Student: The target is an AraC effector-binding domain-containing protein from Chryseobacterium: MNLKIKVTELQEMNLAAVMSLGIANVEPSYSILIDWAKTKRLFPKENVKMLSVYHDSFKVTPPDKVRIHACMLLDEPLKKQEGEVFPETIEAGKFIIGSGEVTLHDFEQCWVSLFLWMKENNYAVRKVFPFEIYHTNFKEHPEGKMLVDFCIPIH

The starting design is a 66-residue minibinder: MSLKKFFKSVEESPDGNELRLKDYFGTVYVYDKKTRRVYRVDKDGNRSPPLPNPALTILIAFSEKQ

Co-folded model of the target and the binder:
């Protein structure tokens, strides 16, 4: 499995978000988000970007207490909370981005590789949450694979 | 988008409440339509909570017909 790793500046990202408390609630939270997006006619659309934003580390947080936000990238900021869906912003700045065509089995290995690369290259993590971006252009990738960006905010 | 792009087999339970999905690596997942939760199923049929992998939920949502 091969990540293409780069360091780049990203502009501010405006998200619709649903909070998951505990790993068992991540998939239900995505369902809530997607149902909301359908009512806004934002889903399904080509090139919709979905994100998981990790508010807690699995190294120090029990699985039933890890906070993960199920997110969708918006062209127009969400002005206020609508039911369980709230606005969230990822601040502009510098990121390490590992991009790859991955299977459902590759995610942990990708994060391990990316954090090792960060340490080997002496980058310092910002106090901002890491995230995955799922690209929904499934037809452009091999059977069983999808394009995912693994993103670490850095100084 | 067809789920067959990501799964070797996709079977609906007799009562229609679950999808059983086998990927090209032999891993079996069960999607519970009522709770919207995903489980990994071992060779003995035991279900465990998955590690977070929202890609499955996203794929299912894109596969649903209008």
């Amino acid at each position: 499995m091969n990540l293409k790793i780069k360091v780049t500046e990203l502009q501010e990202m405006n998200l619709a978000a649903v909070m998951s408390l505990g790993i068992a609630n991540v998939e239900p939270s995505y369902s809530i988000l997607i149902d909301w997006a359908k009512t806004k006619r934002l889903f399904p659309k080509e090139n919709v970007k979905m994100l998981s934003v990790y508010h807690d580390s699995f190294k120090v947080t029990p699985p039933d207490k890890v906070r993960i936000h199920a997110c969708m990238l918006l062209d127009e900021p969400l002005k206020k909370q609508e039911g369980e869906v709230f606005p969230e912003t990822i601040e502009a700045g510098k990121f390490i981005i590992g991009s790859g065509e991955v299977t459902l089995h590759d995610f942990e290995q990708c994060w391990v590789s990316l954090f090792l690369w960060m340490k080997e290259n002496n980058y310092a993590v910002r106090k901002v949450f890491p995230f995955e971006i799922y690209h929904t252009n499934f037809k452009e990738h091999p059977e069983g694979k999808m394009l995912v960006d693994f993103c670490i905010p850095i100084h | 988008m067809s789920l067959k792009k990501f799964f070797k087999s996709v079977e609906e339970s007799p009562d229609g409440n679950e999808l059983r999905l086998k990927d090209y690596f032999g891993t079996v997942y069960v999607y519970d339509k009522k709770t919207r939760r995903v489980y990994r199923v071992d060779k003995d049929g035991n279900r465990s909570p998955p590690l977070p992998n929202p890609a499955l939920t996203i794929l299912i949502a894109f596969s649903e017909k209008q």

How does it sit?

Tutor: Every structure and outcome here is computed, and none is measured. The binder's helix lays Pro54, Ile58 and Phe62 on a largely hydrophobic surface that includes target Tyr30, Phe43, Met50 and Tyr134. Binder Lys5 and Phe6 meet the target stretch from Phe138 to Lys145, while binder Asp23 and Thr27 hydrogen-bond to target His105.

Student: In which direction does the binder mutation p.Leu51Lys push predicted binding?

Tutor: Downward, so we keep the starting design. This loop leucine only grazes target Glu27 and Glu108. Lysine might seem suited to those acids, but the variant has no reliable pose, so contacts cannot explain the drop.

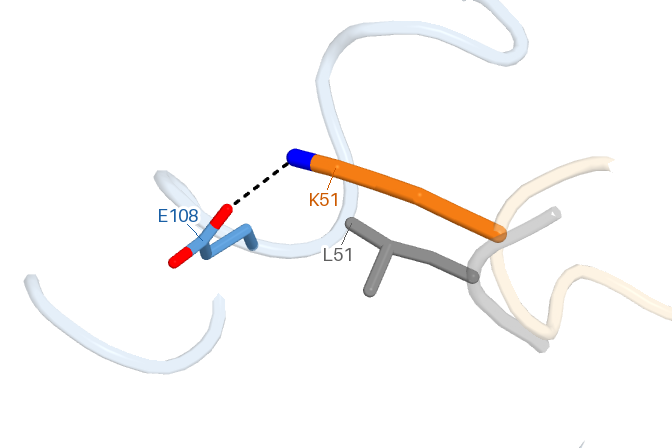
Binder p.Leu51Lys near target Glu108, with the old side chain gray, the new one orange and the target's residues blue. Only one of the repeated predictions is pictured each time, with dashes for its possible hydrogen bonds; the text follows the consensus of the predictions, so the two can differ.

Student: Is the p.Phe25Glu + p.Val38Ile version predicted to be a better binder?

Tutor: Yes, by far, and it becomes the working design. In a binder loop, Phe25 rests against target Thr103 and His105; Glu25 keeps only the histidine, which may favor a polar neighbor. On a binder strand, Ile38 touches target Glu27 as valine does. Neither mutation can be credited separately.

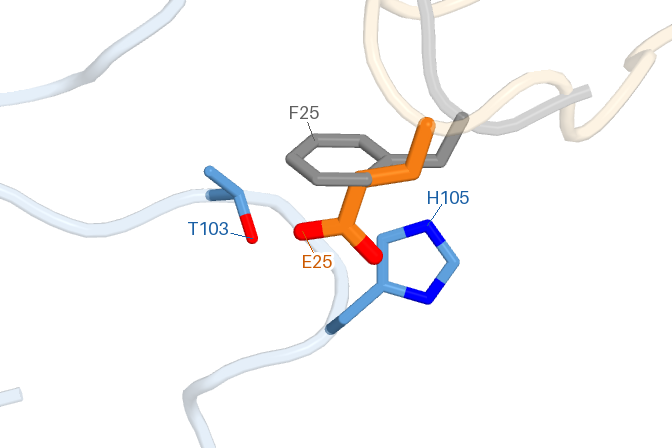
Binder p.Phe25Glu with target Thr103 and His105.

Student: Is modelled binding stronger or weaker with p.Phe6Tyr?

Tutor: Much weaker, so it is dropped. The loop phenylalanine nestles among target Phe138, His141, Lys145 and Met146. Tyrosine adds only a hydroxyl, yet no dependable pose emerges, leaving the cause unclear.

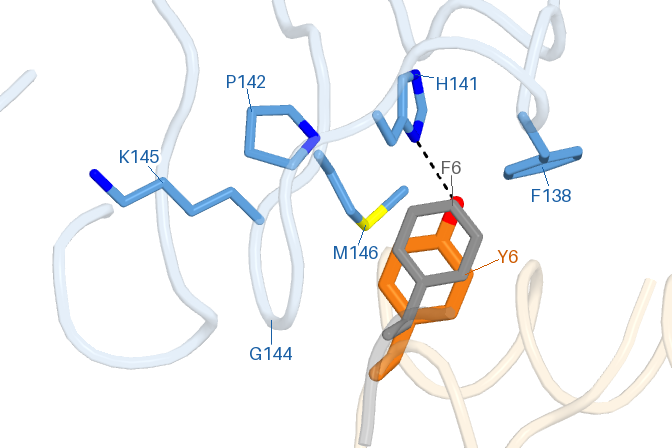
Binder p.Phe6Tyr with target Phe138, His141, Lys145 and Met146.

Student: Would p.Thr27Tyr + p.Pro54Leu be expected to raise or lower binding?

Tutor: Lower it sharply, most likely. Binder strand position 27 keeps its hydrogen bond to target His105. In the helix, however, proline touches target Val26, Tyr30 and Tyr134, while leucine finds no lasting partner, and the binder shifts. Proline's compact ring may matter, though this step does not isolate it.

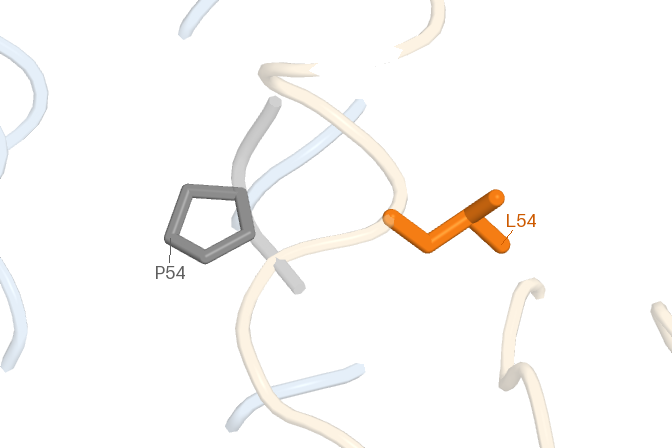
Binder p.Pro54Leu, with the old binder overlaid on the new pose.

Student: If we make p.Leu59Tyr, do we lose predicted affinity?

Tutor: Yes, it falls steeply. Either residue at this helix position touches target Phe138 and Met146, but with tyrosine, binder Phe6 loses target Phe138 and His141. The larger ring may crowd its neighbor.

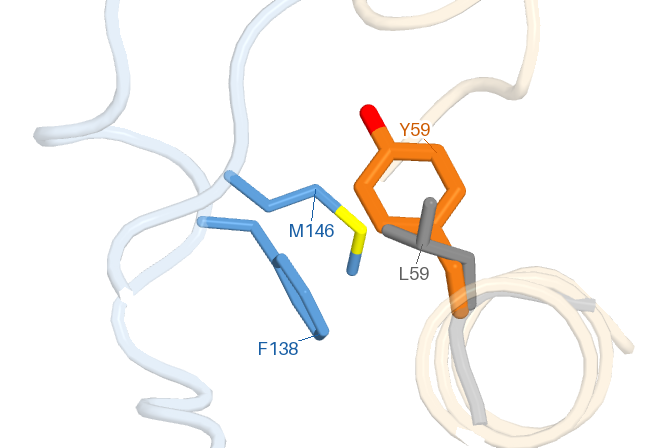
Binder p.Leu59Tyr with target Phe138 and Met146.

Student: Which way does p.Ile58Phe move computed binding?

Tutor: Upward, giving a new working design. This helix residue keeps target Tyr30, Met50 and Tyr134 and now reaches Phe138 and Met146. Its ring probably fills that aromatic and methionine lining more fully. The binder shifts, and its Asp23 loses the hydrogen bond to target His105.

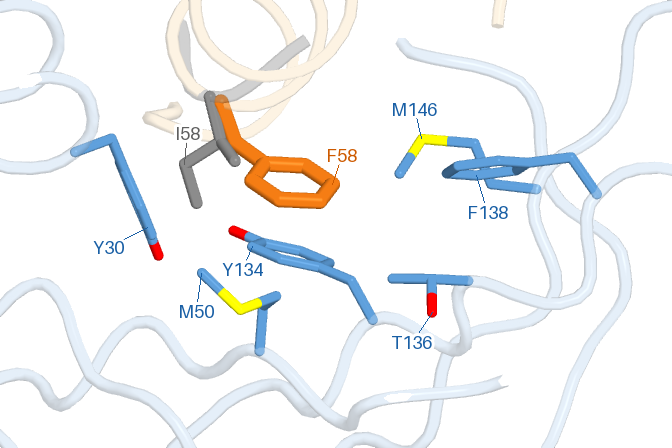
Binder p.Ile58Phe, overlaid on the new pose, with target Tyr30, Met50, Tyr134, Phe138 and Met146.

Student: Is p.Pro52Phe + p.Lys65Ser predicted to bind better than the working design?

Tutor: No, they are on par, and the pair is not kept. Binder loop position 52 extends its reach from target Phe58 to Ile23, Tyr54, Val66 and Ile68. Binder helix position 65 gives up a salt bridge to target Asp35 and a hydrogen bond to target Ser31. Gains and losses may cancel.

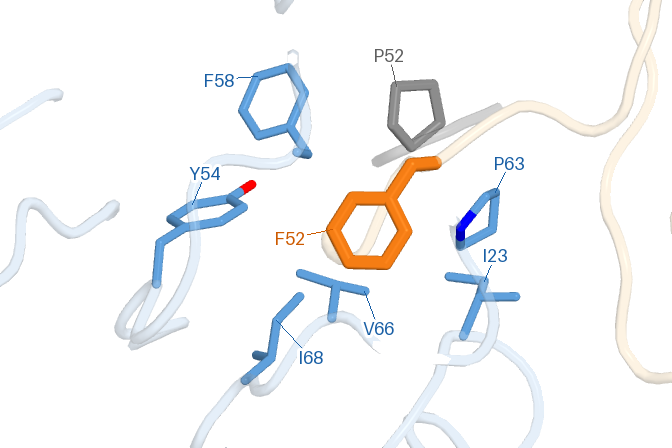
Binder p.Pro52Phe with target Ile23, Tyr54, Phe58 and Ile68.

Student: Stronger or weaker: what is the prediction for p.Thr35Ala + p.Leu56Lys + p.Phe58Ile?

Tutor: Much weaker, with no trustworthy pose. Binder loop residue Thr35 only brushes target Ala24, so the helix mutations seem likelier causes: one puts a charge where leucine meets target Leu104, and the other removes the recently added ring.

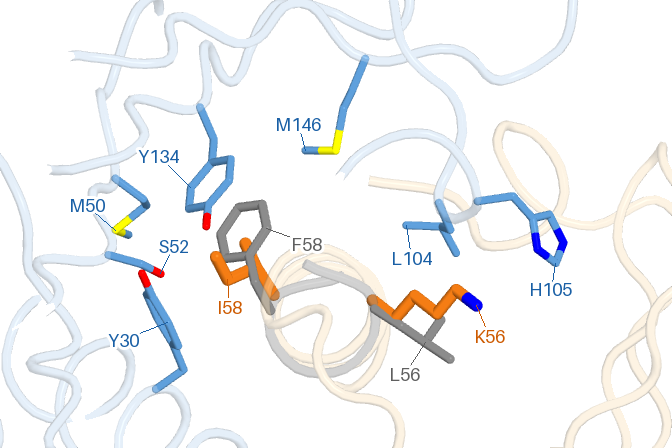
Binder p.Leu56Lys + p.Phe58Ile with target Tyr30, Met50, Leu104 and Tyr134.

Student: Should we expect p.Leu51Lys + p.Thr57Gly + p.Lys65Ser to raise or lower binding?

Tutor: Raise it, and all three enter the working design. Where binder Leu51 skims target Ile23, Lys51 forms a salt bridge with target Glu108. In the binder's helix, Gly57 nearly lets go of target Glu27, and Ser65 loses target Asp35 but keeps Ile34. Since Lys51 alone hurts the starting design, any benefit apparently depends on its surroundings.

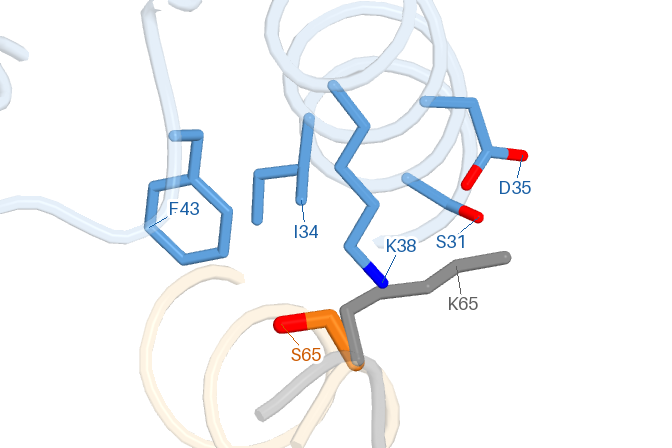
Binder p.Lys65Ser with target Ser31, Ile34, Asp35 and Lys38.

Student: Does p.Lys5Arg + p.Phe6Tyr + p.Ser48Arg cost us predicted affinity?

Tutor: Yes, a great deal. Binder Arg5 keeps hydrogen bonds to the backbone of target His141 and Gly144, binder Tyr6 slips off target Phe138, and strand position 48 has no stable partner either way. Binder Asp23 and Thr27 also lose their bonds to target His105, which may contribute.

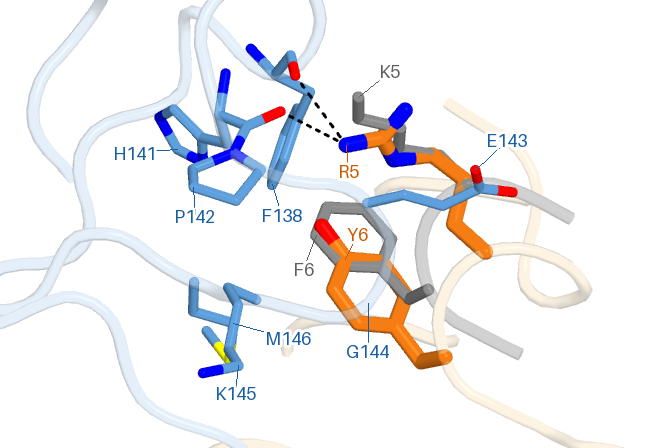
Binder p.Lys5Arg + p.Phe6Tyr with target Phe138, His141 and Gly144.

Student: Where does p.Lys5Arg + p.Phe6Tyr + p.Glu64Lys push modelled binding?

Tutor: Downward. Binder helix position 64, previously unengaged, gains a salt bridge to target Glu27, and binder Tyr6 hydrogen-bonds to target His141. The same bonds to target His105 disappear, however, and the additions apparently do not compensate.

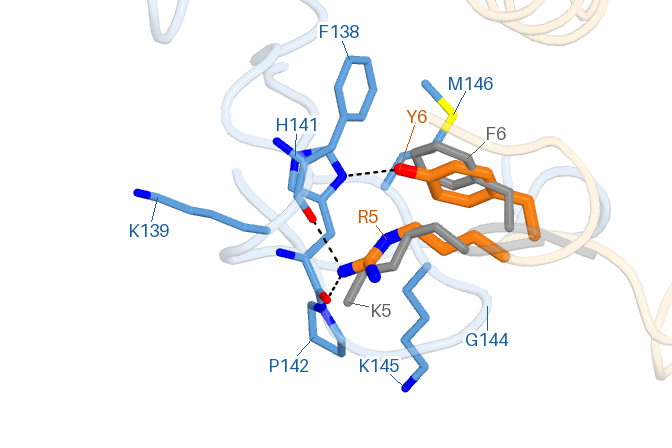
Binder p.Lys5Arg + p.Phe6Tyr with target Phe138, His141 and Lys145.

Student: Does p.Pro52Leu + p.Gln66Val make a better binder in the predictions?

Tutor: No, a poorer one. Binder position 52 trades target Ile23 and Pro63 for Tyr54, Phe58 and Glu108, while the binder's terminal residue loses a faint touch on target Phe43. Removing proline may loosen the loop before the helix, but the two effects are not separated.

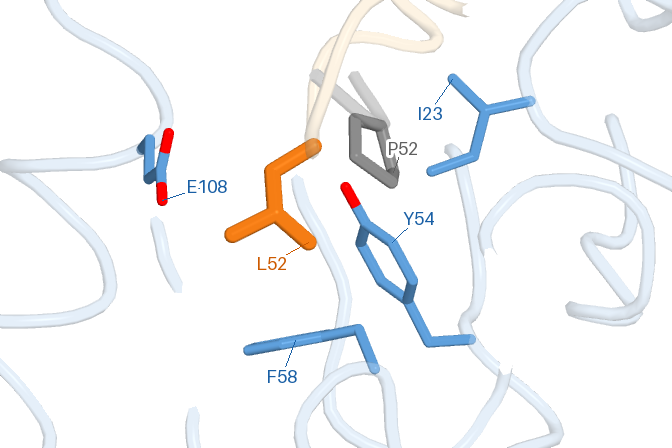
Binder p.Pro52Leu, overlaid on the new pose, with target Ile23, Tyr54, Phe58 and Glu108.

Student: Which word fits predicted binding for p.Lys5Ile + p.Tyr31His, stronger or weaker?

Tutor: Weaker. Binder strand position 31 keeps its hydrogen bond to target Glu27. Binder Ile5 leans on target Glu140 and loses lysine's bonds to the backbone of target His141 and Gly144, which seems the likelier cost.

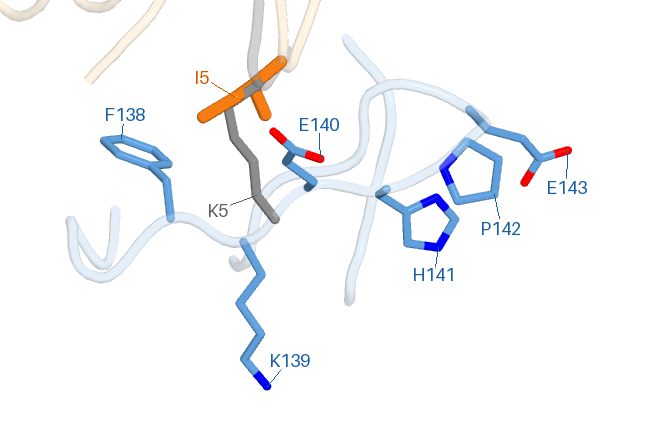
Binder p.Lys5Ile with target Glu140, His141 and Glu143.

Student: Would p.Tyr24Gln be expected to raise or lower binding?

Tutor: Lower it greatly. The loop tyrosine lies against target Gly144, while glutamine makes no lasting contact. Glycine leaves the backbone exposed, and a flat ring probably covers it better than a flexible polar chain.

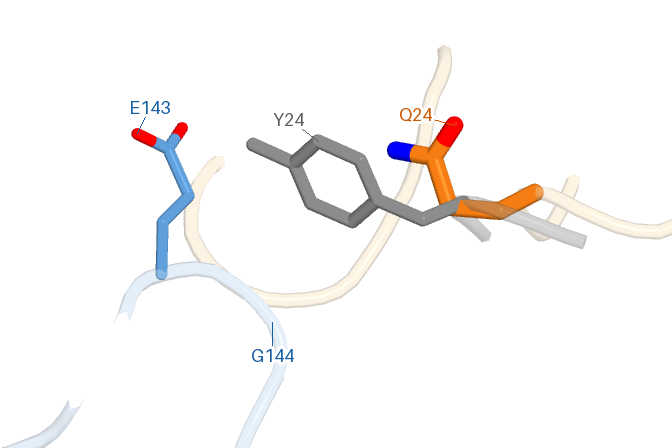
Binder p.Tyr24Gln with target Glu143 and Gly144.

Student: If we make p.Phe62Met, does computed affinity fall?

Tutor: Yes, sharply. This helix position keeps target Ile34, Phe43 and Phe138 but loses Thr136. Hydrophobicity alone seems insufficient; the ring's breadth and rigidity probably matter.

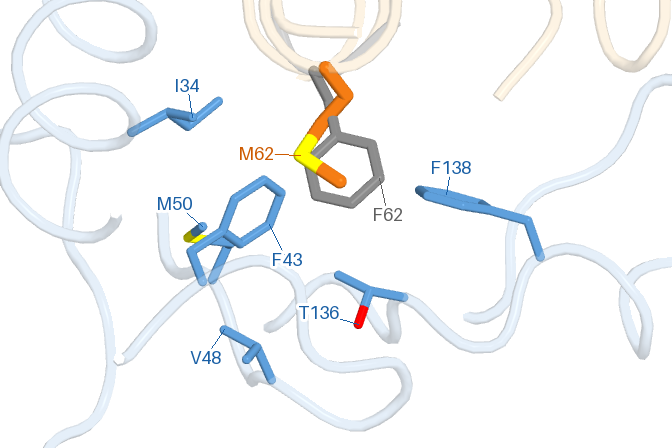
Binder p.Phe62Met with target Ile34, Phe43, Thr136 and Phe138.

Student: In which direction does p.Phe6Tyr push predicted binding in the present working design?

Tutor: Nowhere much, so phenylalanine stays. Tyrosine keeps target Lys145 and Met146 but loses Phe138. Given the earlier large drop, tolerance for the hydroxyl seems to depend on the rest of the binder.

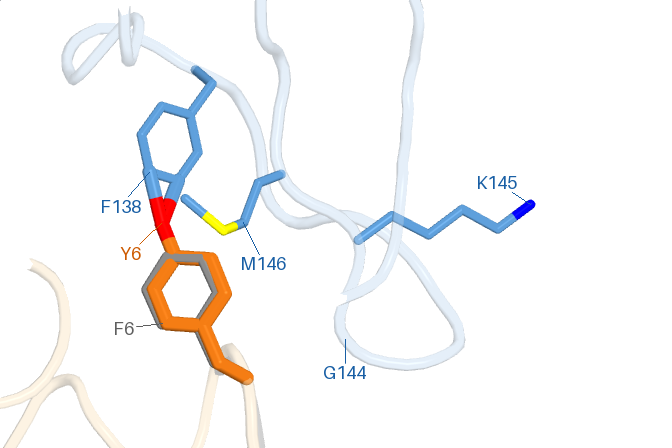
Binder p.Phe6Tyr with target Phe138, Lys145 and Met146.

Student: Is p.Lys5Arg alone predicted to give a better binder?

Tutor: No, a far poorer one. Arginine keeps lysine's contacts and adds target Phe138, so the local picture does not explain it. Elsewhere, binder Arg36 loses its salt bridge to target Glu27 and its hydrogen bond to target Ser31, suggesting an indirect cost.

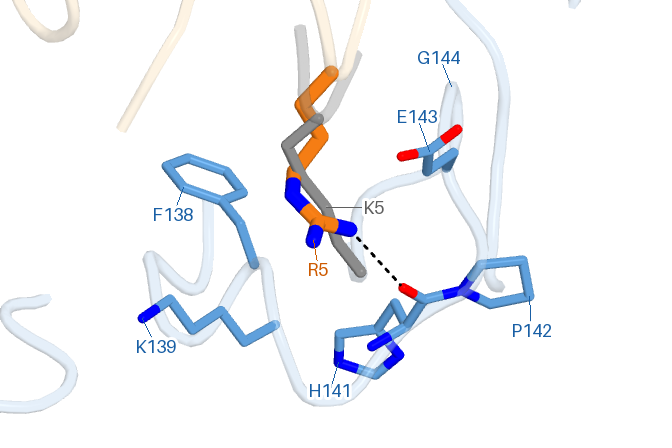
Binder p.Lys5Arg with target Phe138, His141, Glu143 and Gly144.

Student: Is modelled binding stronger or weaker with p.Phe6Tyr + p.Pro52Phe + p.Phe62Met?

Tutor: Much weaker. Binder positions 6 and 62 both lose target Phe138, and 62 also loses target Thr136. Binder Phe52 exchanges target Ile23 and Pro63 for Phe58. Methionine is a plausible cause, since it is costly alone.

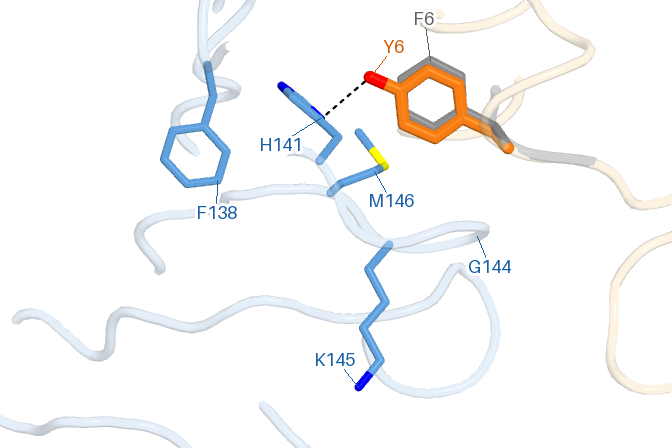
Binder p.Phe6Tyr with target Phe138, His141, Lys145 and Met146.

Student: Which design comes out best overall?

Tutor: The one carrying p.Phe25Glu + p.Val38Ile + p.Leu51Lys + p.Thr57Gly + p.Ile58Phe + p.Lys65Ser. It is predicted to bind far better than the start, with a confidently modelled interface: MSLKKFFKSVEESPDGNELRLKDYEGTVYVYDKKTRRIYRVDKDGNRSPPKPNPALGFLIAFSESQ

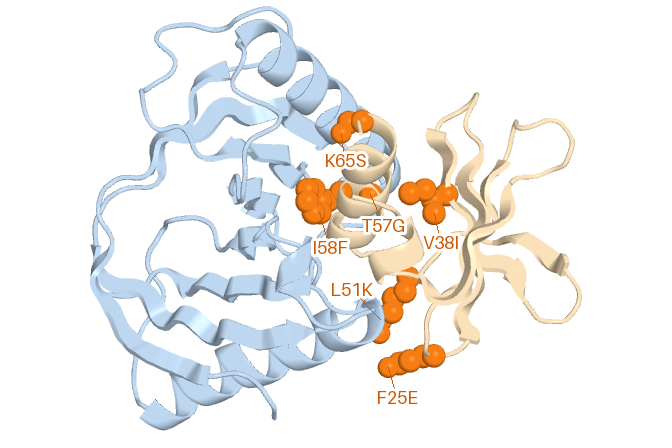
The whole final complex, with the target pale blue, the binder pale orange and the changed side chains as orange spheres.

Student: What does this target want from a binder?

Tutor: The predictions favor a helix with phenylalanines at binder positions 58 and 62, covering the target's surface around Tyr30, Phe43, Met50 and Phe138. Beside them they favor binder Leu59 and, on evidence from combined mutations only, Leu56, Pro52 and Pro54. At the edges, they favor binder Lys5, Phe6 and Tyr24 against the target loop around Gly144, polar partners for target His105 and, in this setting, binder Lys51 opposite target Glu108.

They argue against arginine or isoleucine at binder position 5, glutamine at 24, tyrosine at 59 and methionine at 62. Tyrosine at 6 is at best neutral, so even conservative mutations need judging in the design that carries them.